User: The target is IraM, an anti-adapter protein from Enterobacteriaceae.

Target sequence: MEWIVIDTVICSSSGITFSTVWNKIKLILWYQSDVFLPPGSTFTPINSGIIMNNKQIPLTIYNVTPFNKRFWYLIKNNKDCPGKSVKTKSICPNNQCMLTICPYGLYK

Starting minibinder: GDLLEELKELIEEFKRLYRAIESSSSSSISSQPKLKRFEPMFRFFSKLFDKIAKSGDEELIKEFIRIIREEIDEFRN

The predicted pose of the binder on its target:
């Protein structure tokens, strides 16, 4: 069964990534991964994580909660990952992020 | 109200549990898989507690209480 990533937020200080995902229902995944899940991507859940683009991607799932718009807003507004607002090729200010390749182009 | 008091108590209970494990882990952190799993959750909850408590949003407070309670239960087994 295929799920769609609606949005993904990285909370670097906690080491948690949050994705809103959808398949008939909307859920918030609380997880850790070394791979960023871009909005619009699709995946199939498996025991150890997901399959995306025919590749197994391990996920450590901390929680799965129903989507709550107010909670999602709170998550987005209190992240400490600089995200897209940071100039390319800067050093990432947070060392708790587990991603191997930064989607925003920051260096480790 | 009662919701704010419940939220405060749950946050303090989670802090106590985390600190207890952190203190005991000085000798064997790698053997504490629960500590590694729940440290990110503790950092996240601690960061947001004040904003959620002050939000005045009863539905948001209830959702946060439910999430924290589930994490405490899982933390204890």

What is the site like?

Model: IraM's strands supply I16, F18, W30 and Y62, while R70, F71, L74 and N78 are helical, and S14 and D80 lie in loops. Every structure here, and every gain, loss or tie, is computed rather than measured.

User: What does R37W+R43L do to the binder?

Model: This variant is predicted to bind worse than the start. Two helix 2 arginines become hydrophobic, but neither design has a reliable placement on IraM, so contacts cannot explain why.

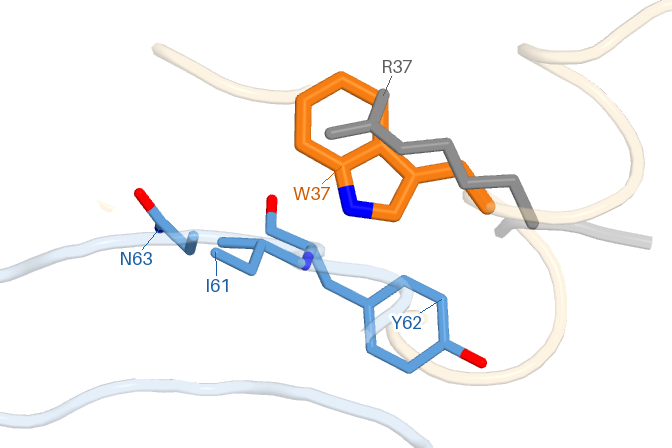
R37W near target I61, Y62 and N63, with the old side chain gray, the new one orange and target residues blue. Dashes in these pictures mark polar contacts in a single prediction; a bond that most other predictions lack is treated as absent in the text.

User: And P40Y+F44L?

Model: Predicted binding is about the same. Helix 2 gains an aromatic ring at one position and loses one at another, and the placement remains uncertain.

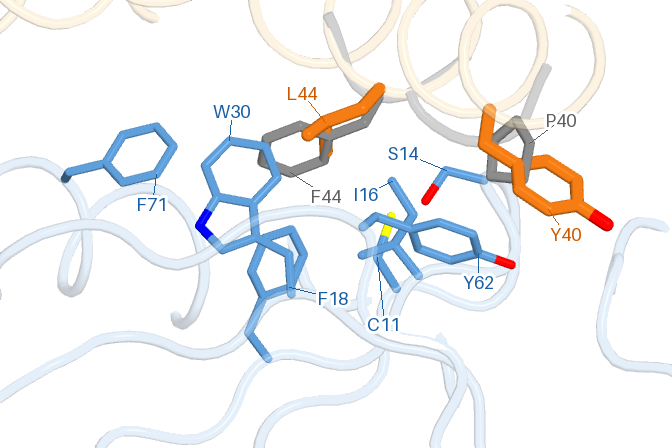
P40Y+F44L with target I16, F18, W30, Y62 and F71.

User: What about F45K+E63M?

Model: It is predicted to bind worse. Helix 2 trades a ring for a charge and helix 3 loses an acid, with no dependable contacts to interpret.

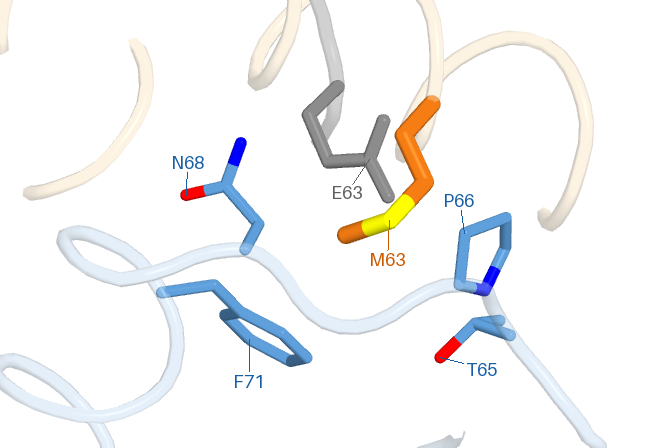
E63M beside target T65, N68 and F71.

User: R43Y+I52Y?

Model: With these two helix 2 tyrosines, predicted binding is worse. The binding position is still unresolved, leaving the cause open.

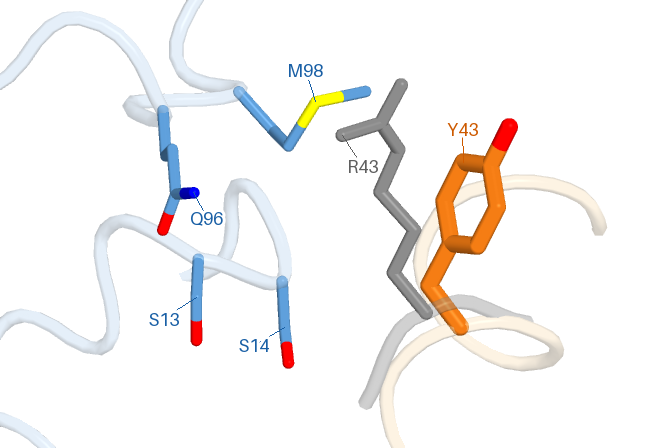
R43Y near target S13, S14, Q96 and M98.

User: How does F44Y+F64K fare?

Model: The variant is predicted to bind worse. Making phenylalanines in helices 2 and 3 more polar might weaken hydrophobic packing, though no trustworthy complex shows this.

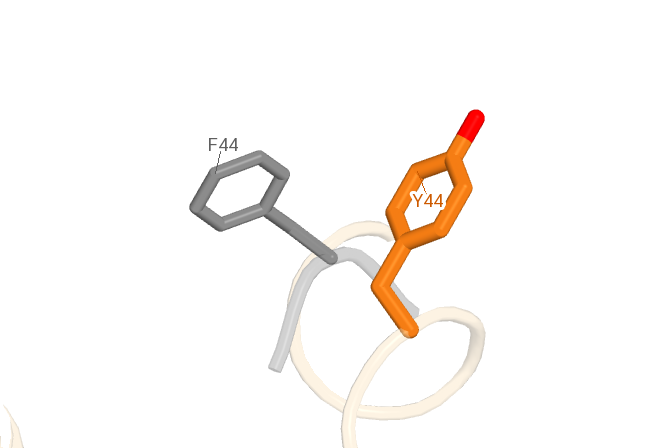
F44Y, with the old binder overlaid on the new pose.

User: And L60K+E71D?

Model: Worse binding is predicted. Helix 3 exchanges a hydrophobic side chain for a charged one and shortens an acid, without settling on IraM.

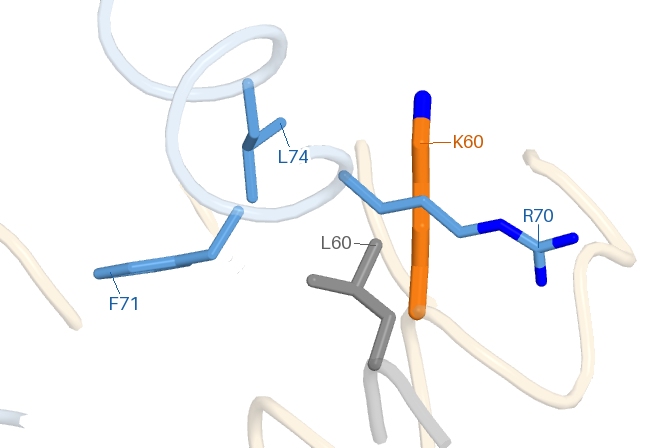
L60K with target R70, F71 and L74.

User: R37Y+E63K?

Model: This pair is predicted to bind worse, so the start remains the current lead. The new ring in helix 2 and reversed charge in helix 3 yield no reliable interface.

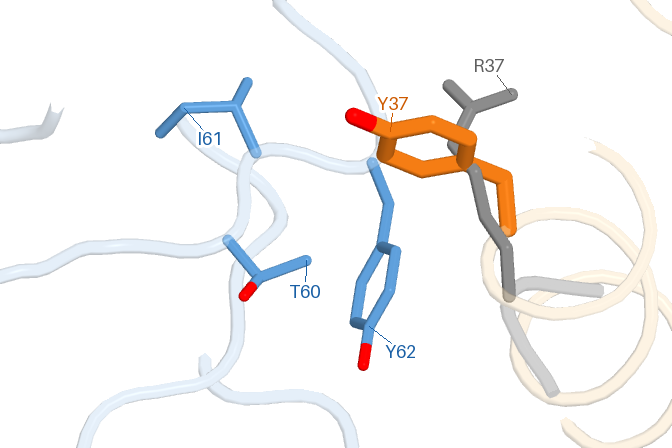
R37Y near target T60, I61 and Y62.

User: What about L48M+I67L?

Model: It is predicted to bind far better and becomes the current lead. A credible interface now appears: binder M48 in helix 2 rests against target L74 and N78, and binder L67 in helix 3 meets target W30 and F71. Both swaps stay hydrophobic, so shape probably matters: methionine is flexible, and leucine branches farther from the backbone than isoleucine. Neither swap can be credited alone.

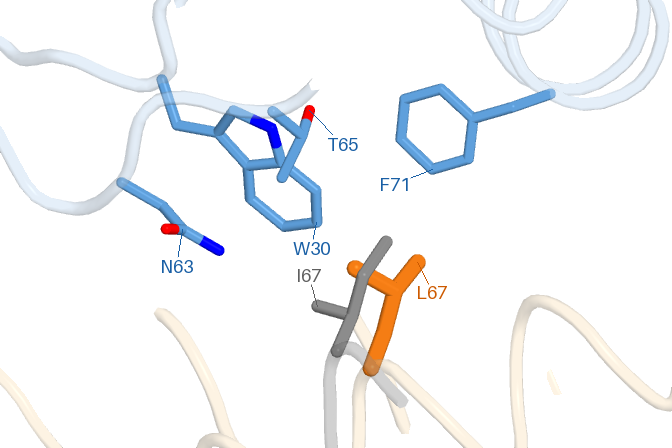
I67L among target W30, N63, T65 and F71.

User: And M41I+I52Y?

Model: Against the current lead, it is predicted to bind worse. In helix 2, position 41 keeps target W30 and adds Y62, while position 52 stays on target L74. Binder R43 also gains contacts with target S14 and M98, so the contacts do not explain the decline.

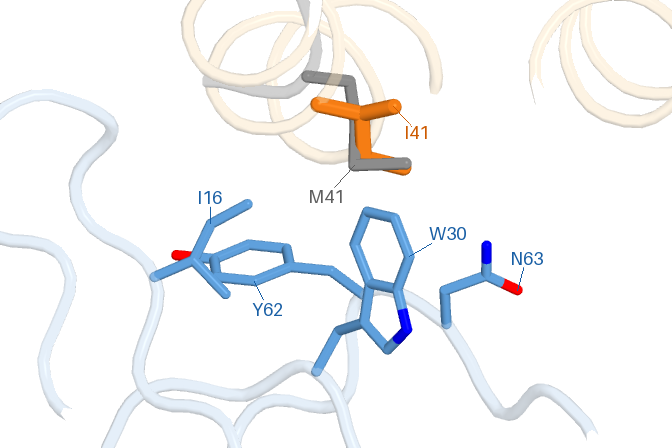
M41I with target I16, W30, Y62 and N63.

User: F45S+E63L?

Model: Predicted binding is far worse, and the placement becomes unreliable. Before, binder F45 touches target W30 and binder E63 touches target N68. Small, polar serine may fail to replace the aromatic packing, although the two effects cannot be separated.

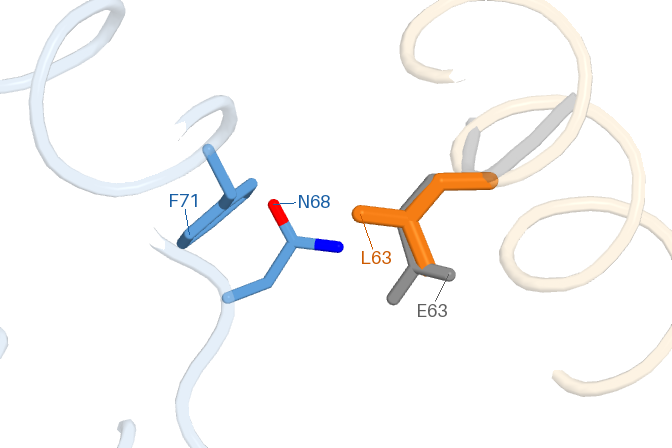
E63L overlaid on the earlier pose, near target N68 and F71.

User: How about R37K+P40A?

Model: This variant is predicted to bind better, and both helix 2 swaps carry forward. Like arginine, K37 lies against target Y62 and hydrogen-bonds to its backbone. A40 retains proline's contacts with target I16 and Y62. Elsewhere, binder L60 shifts from target L74 to F71, while binder F45 and E59 lose target W30 and R70, respectively. Alanine may steady the helix better than proline, but that swap is not isolated.

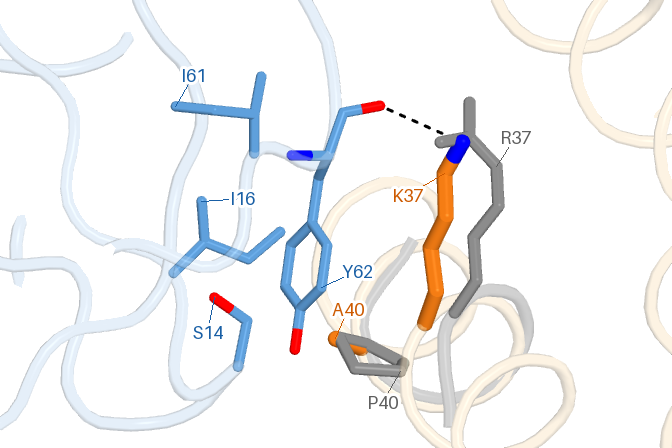
R37K+P40A beside target S14, I16, I61 and Y62.

User: K37E+M48A?

Model: It is predicted to bind far worse, with no dependable placement left. Alanine is probably too short to reach target L74 and N78 as methionine does, and reversing the charge beside target Y62 may also cost something.

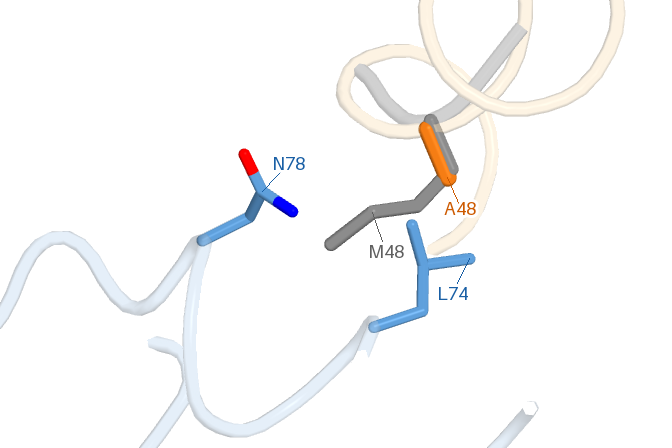
M48A overlaid on the earlier pose, with target L74 and N78.

User: And E5R+K37Y?

Model: Far worse binding is predicted. Position 5 in helix 1 has no lasting target contact either way, and Y37 keeps both the packing and the backbone hydrogen bond with target Y62. The contacts leave this drop unexplained.

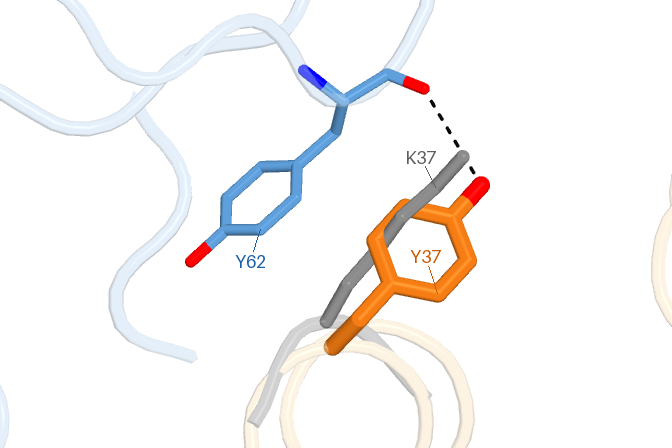
K37Y beside target Y62.

User: What does M41Y+R43K do?

Model: Predicted binding is essentially unchanged, so the current lead stays. Position 41 keeps target W30 but trades packing against Y62 for a hydrogen bond to N63. Position 43 keeps target S14 and loses Q96. Binder F45 regains target W30 and binder K47 forms a salt bridge with target D80, while binder F44 loses target I75. These changes may cancel out.

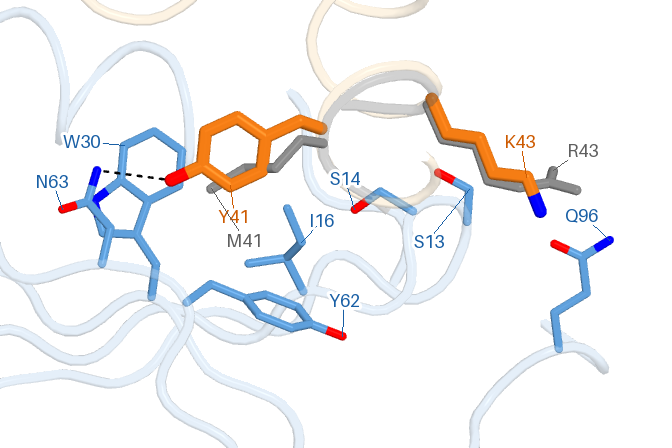
M41Y+R43K with target S14, W30, Y62, N63 and Q96.

User: E39R+E63M?

Model: The pair is predicted to bind better and joins the current lead. Position 39 in helix 2 makes no consistent target contact before or after. E63 has none in the preceding lead either, but M63 reaches target T65 and F71, plausibly because methionine suits an aromatic surface better than an acid does.

Binder M41, R43 and F45 gain interactions with target I16, Q96 and W30, respectively, while binder F44, I52 and D57 lose theirs with target I75, L74 and R70, the last a salt bridge. E63M also appears in the poorer F45K variant, so any benefit may depend on the surrounding sequence.

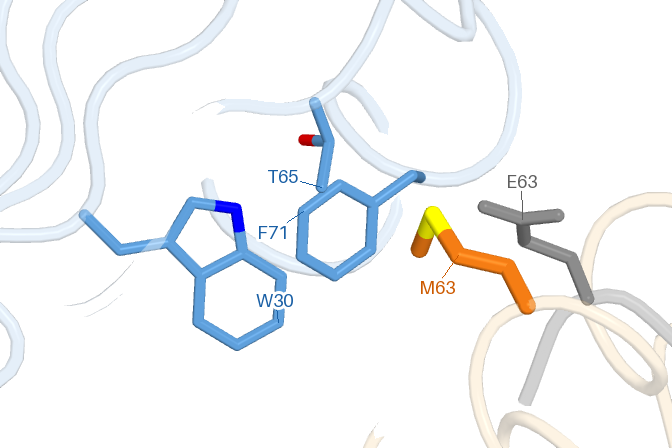
E63M near target W30, T65 and F71.

User: How about E12R+I21N?

Model: It is predicted to bind better, making it the current lead. Neither helix 1 position steadily touches IraM before or after, so the effect is presumably indirect. Binder F44 regains target I75, and binder K51 and I52 meet target L74. Meanwhile, binder M41 loses target I16, and the backbone of binder S55 loses its hydrogen bond to target R70.

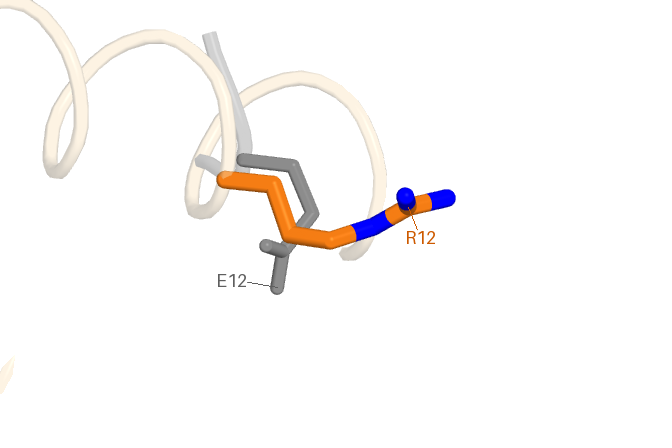
E12R, with no target residue close enough to draw.

User: And K37E+L60M?

Model: This variant is predicted to bind worse. E37 still touches target Y62 but loses the backbone hydrogen bond, perhaps because glutamate cannot donate one as lysine can. M60 keeps leucine's contacts with target R70 and F71. New hydrogen bonds from binder K47 and K51 to target S13 and N78 apparently do not compensate.

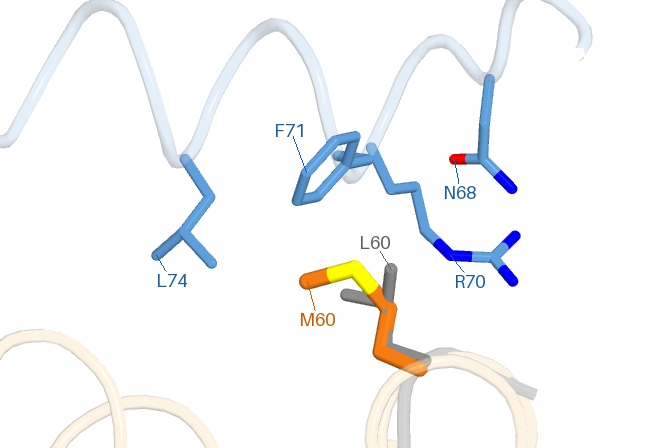
L60M with target N68, R70, F71 and L74.

User: Which design comes out best overall?

Model: The one carrying E12R+I21N+R37K+E39R+P40A+L48M+E63M+I67L. It is predicted to bind far better than the start, with a confidently modelled interface.

Its sequence: GDLLEELKELIREFKRLYRANESSSSSSISSQPKLKKFRAMFRFFSKMFDKIAKSGDEELIKMFIRLIREEIDEFRN

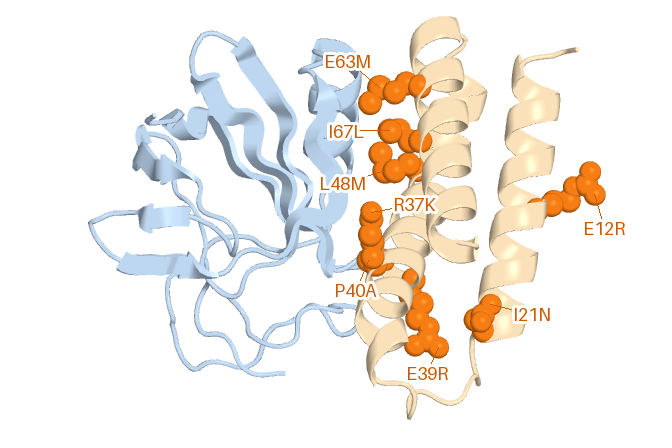
The final complex, with IraM pale blue, the binder pale orange and side chains that differ from the start as orange spheres.

User: What does this target want from a binder?

Model: The predictions favor a hydrophobic face spanning helices 2 and 3. At its center, aromatic binder F44 meets target I16, F18, W30, F71 and I75. Binder M41, F45 and L67 cover target W30, while binder L60, M63 and F64 surround target F71. A long, flexible side chain such as binder M48 appears to suit target L74 and N78, and small binder A40 fits against target I16.

Around that face, they favor a lysine at binder position 37 to hydrogen-bond with the backbone of target Y62, plus complementary charges: binder K47 with target D80, and binder D57 with target R70.

They argue against glutamate or aromatic rings at binder position 37, polar residues at 45, alanine at 48 and tyrosine at 52. Because every swap comes paired with another, these single-position preferences remain inferences.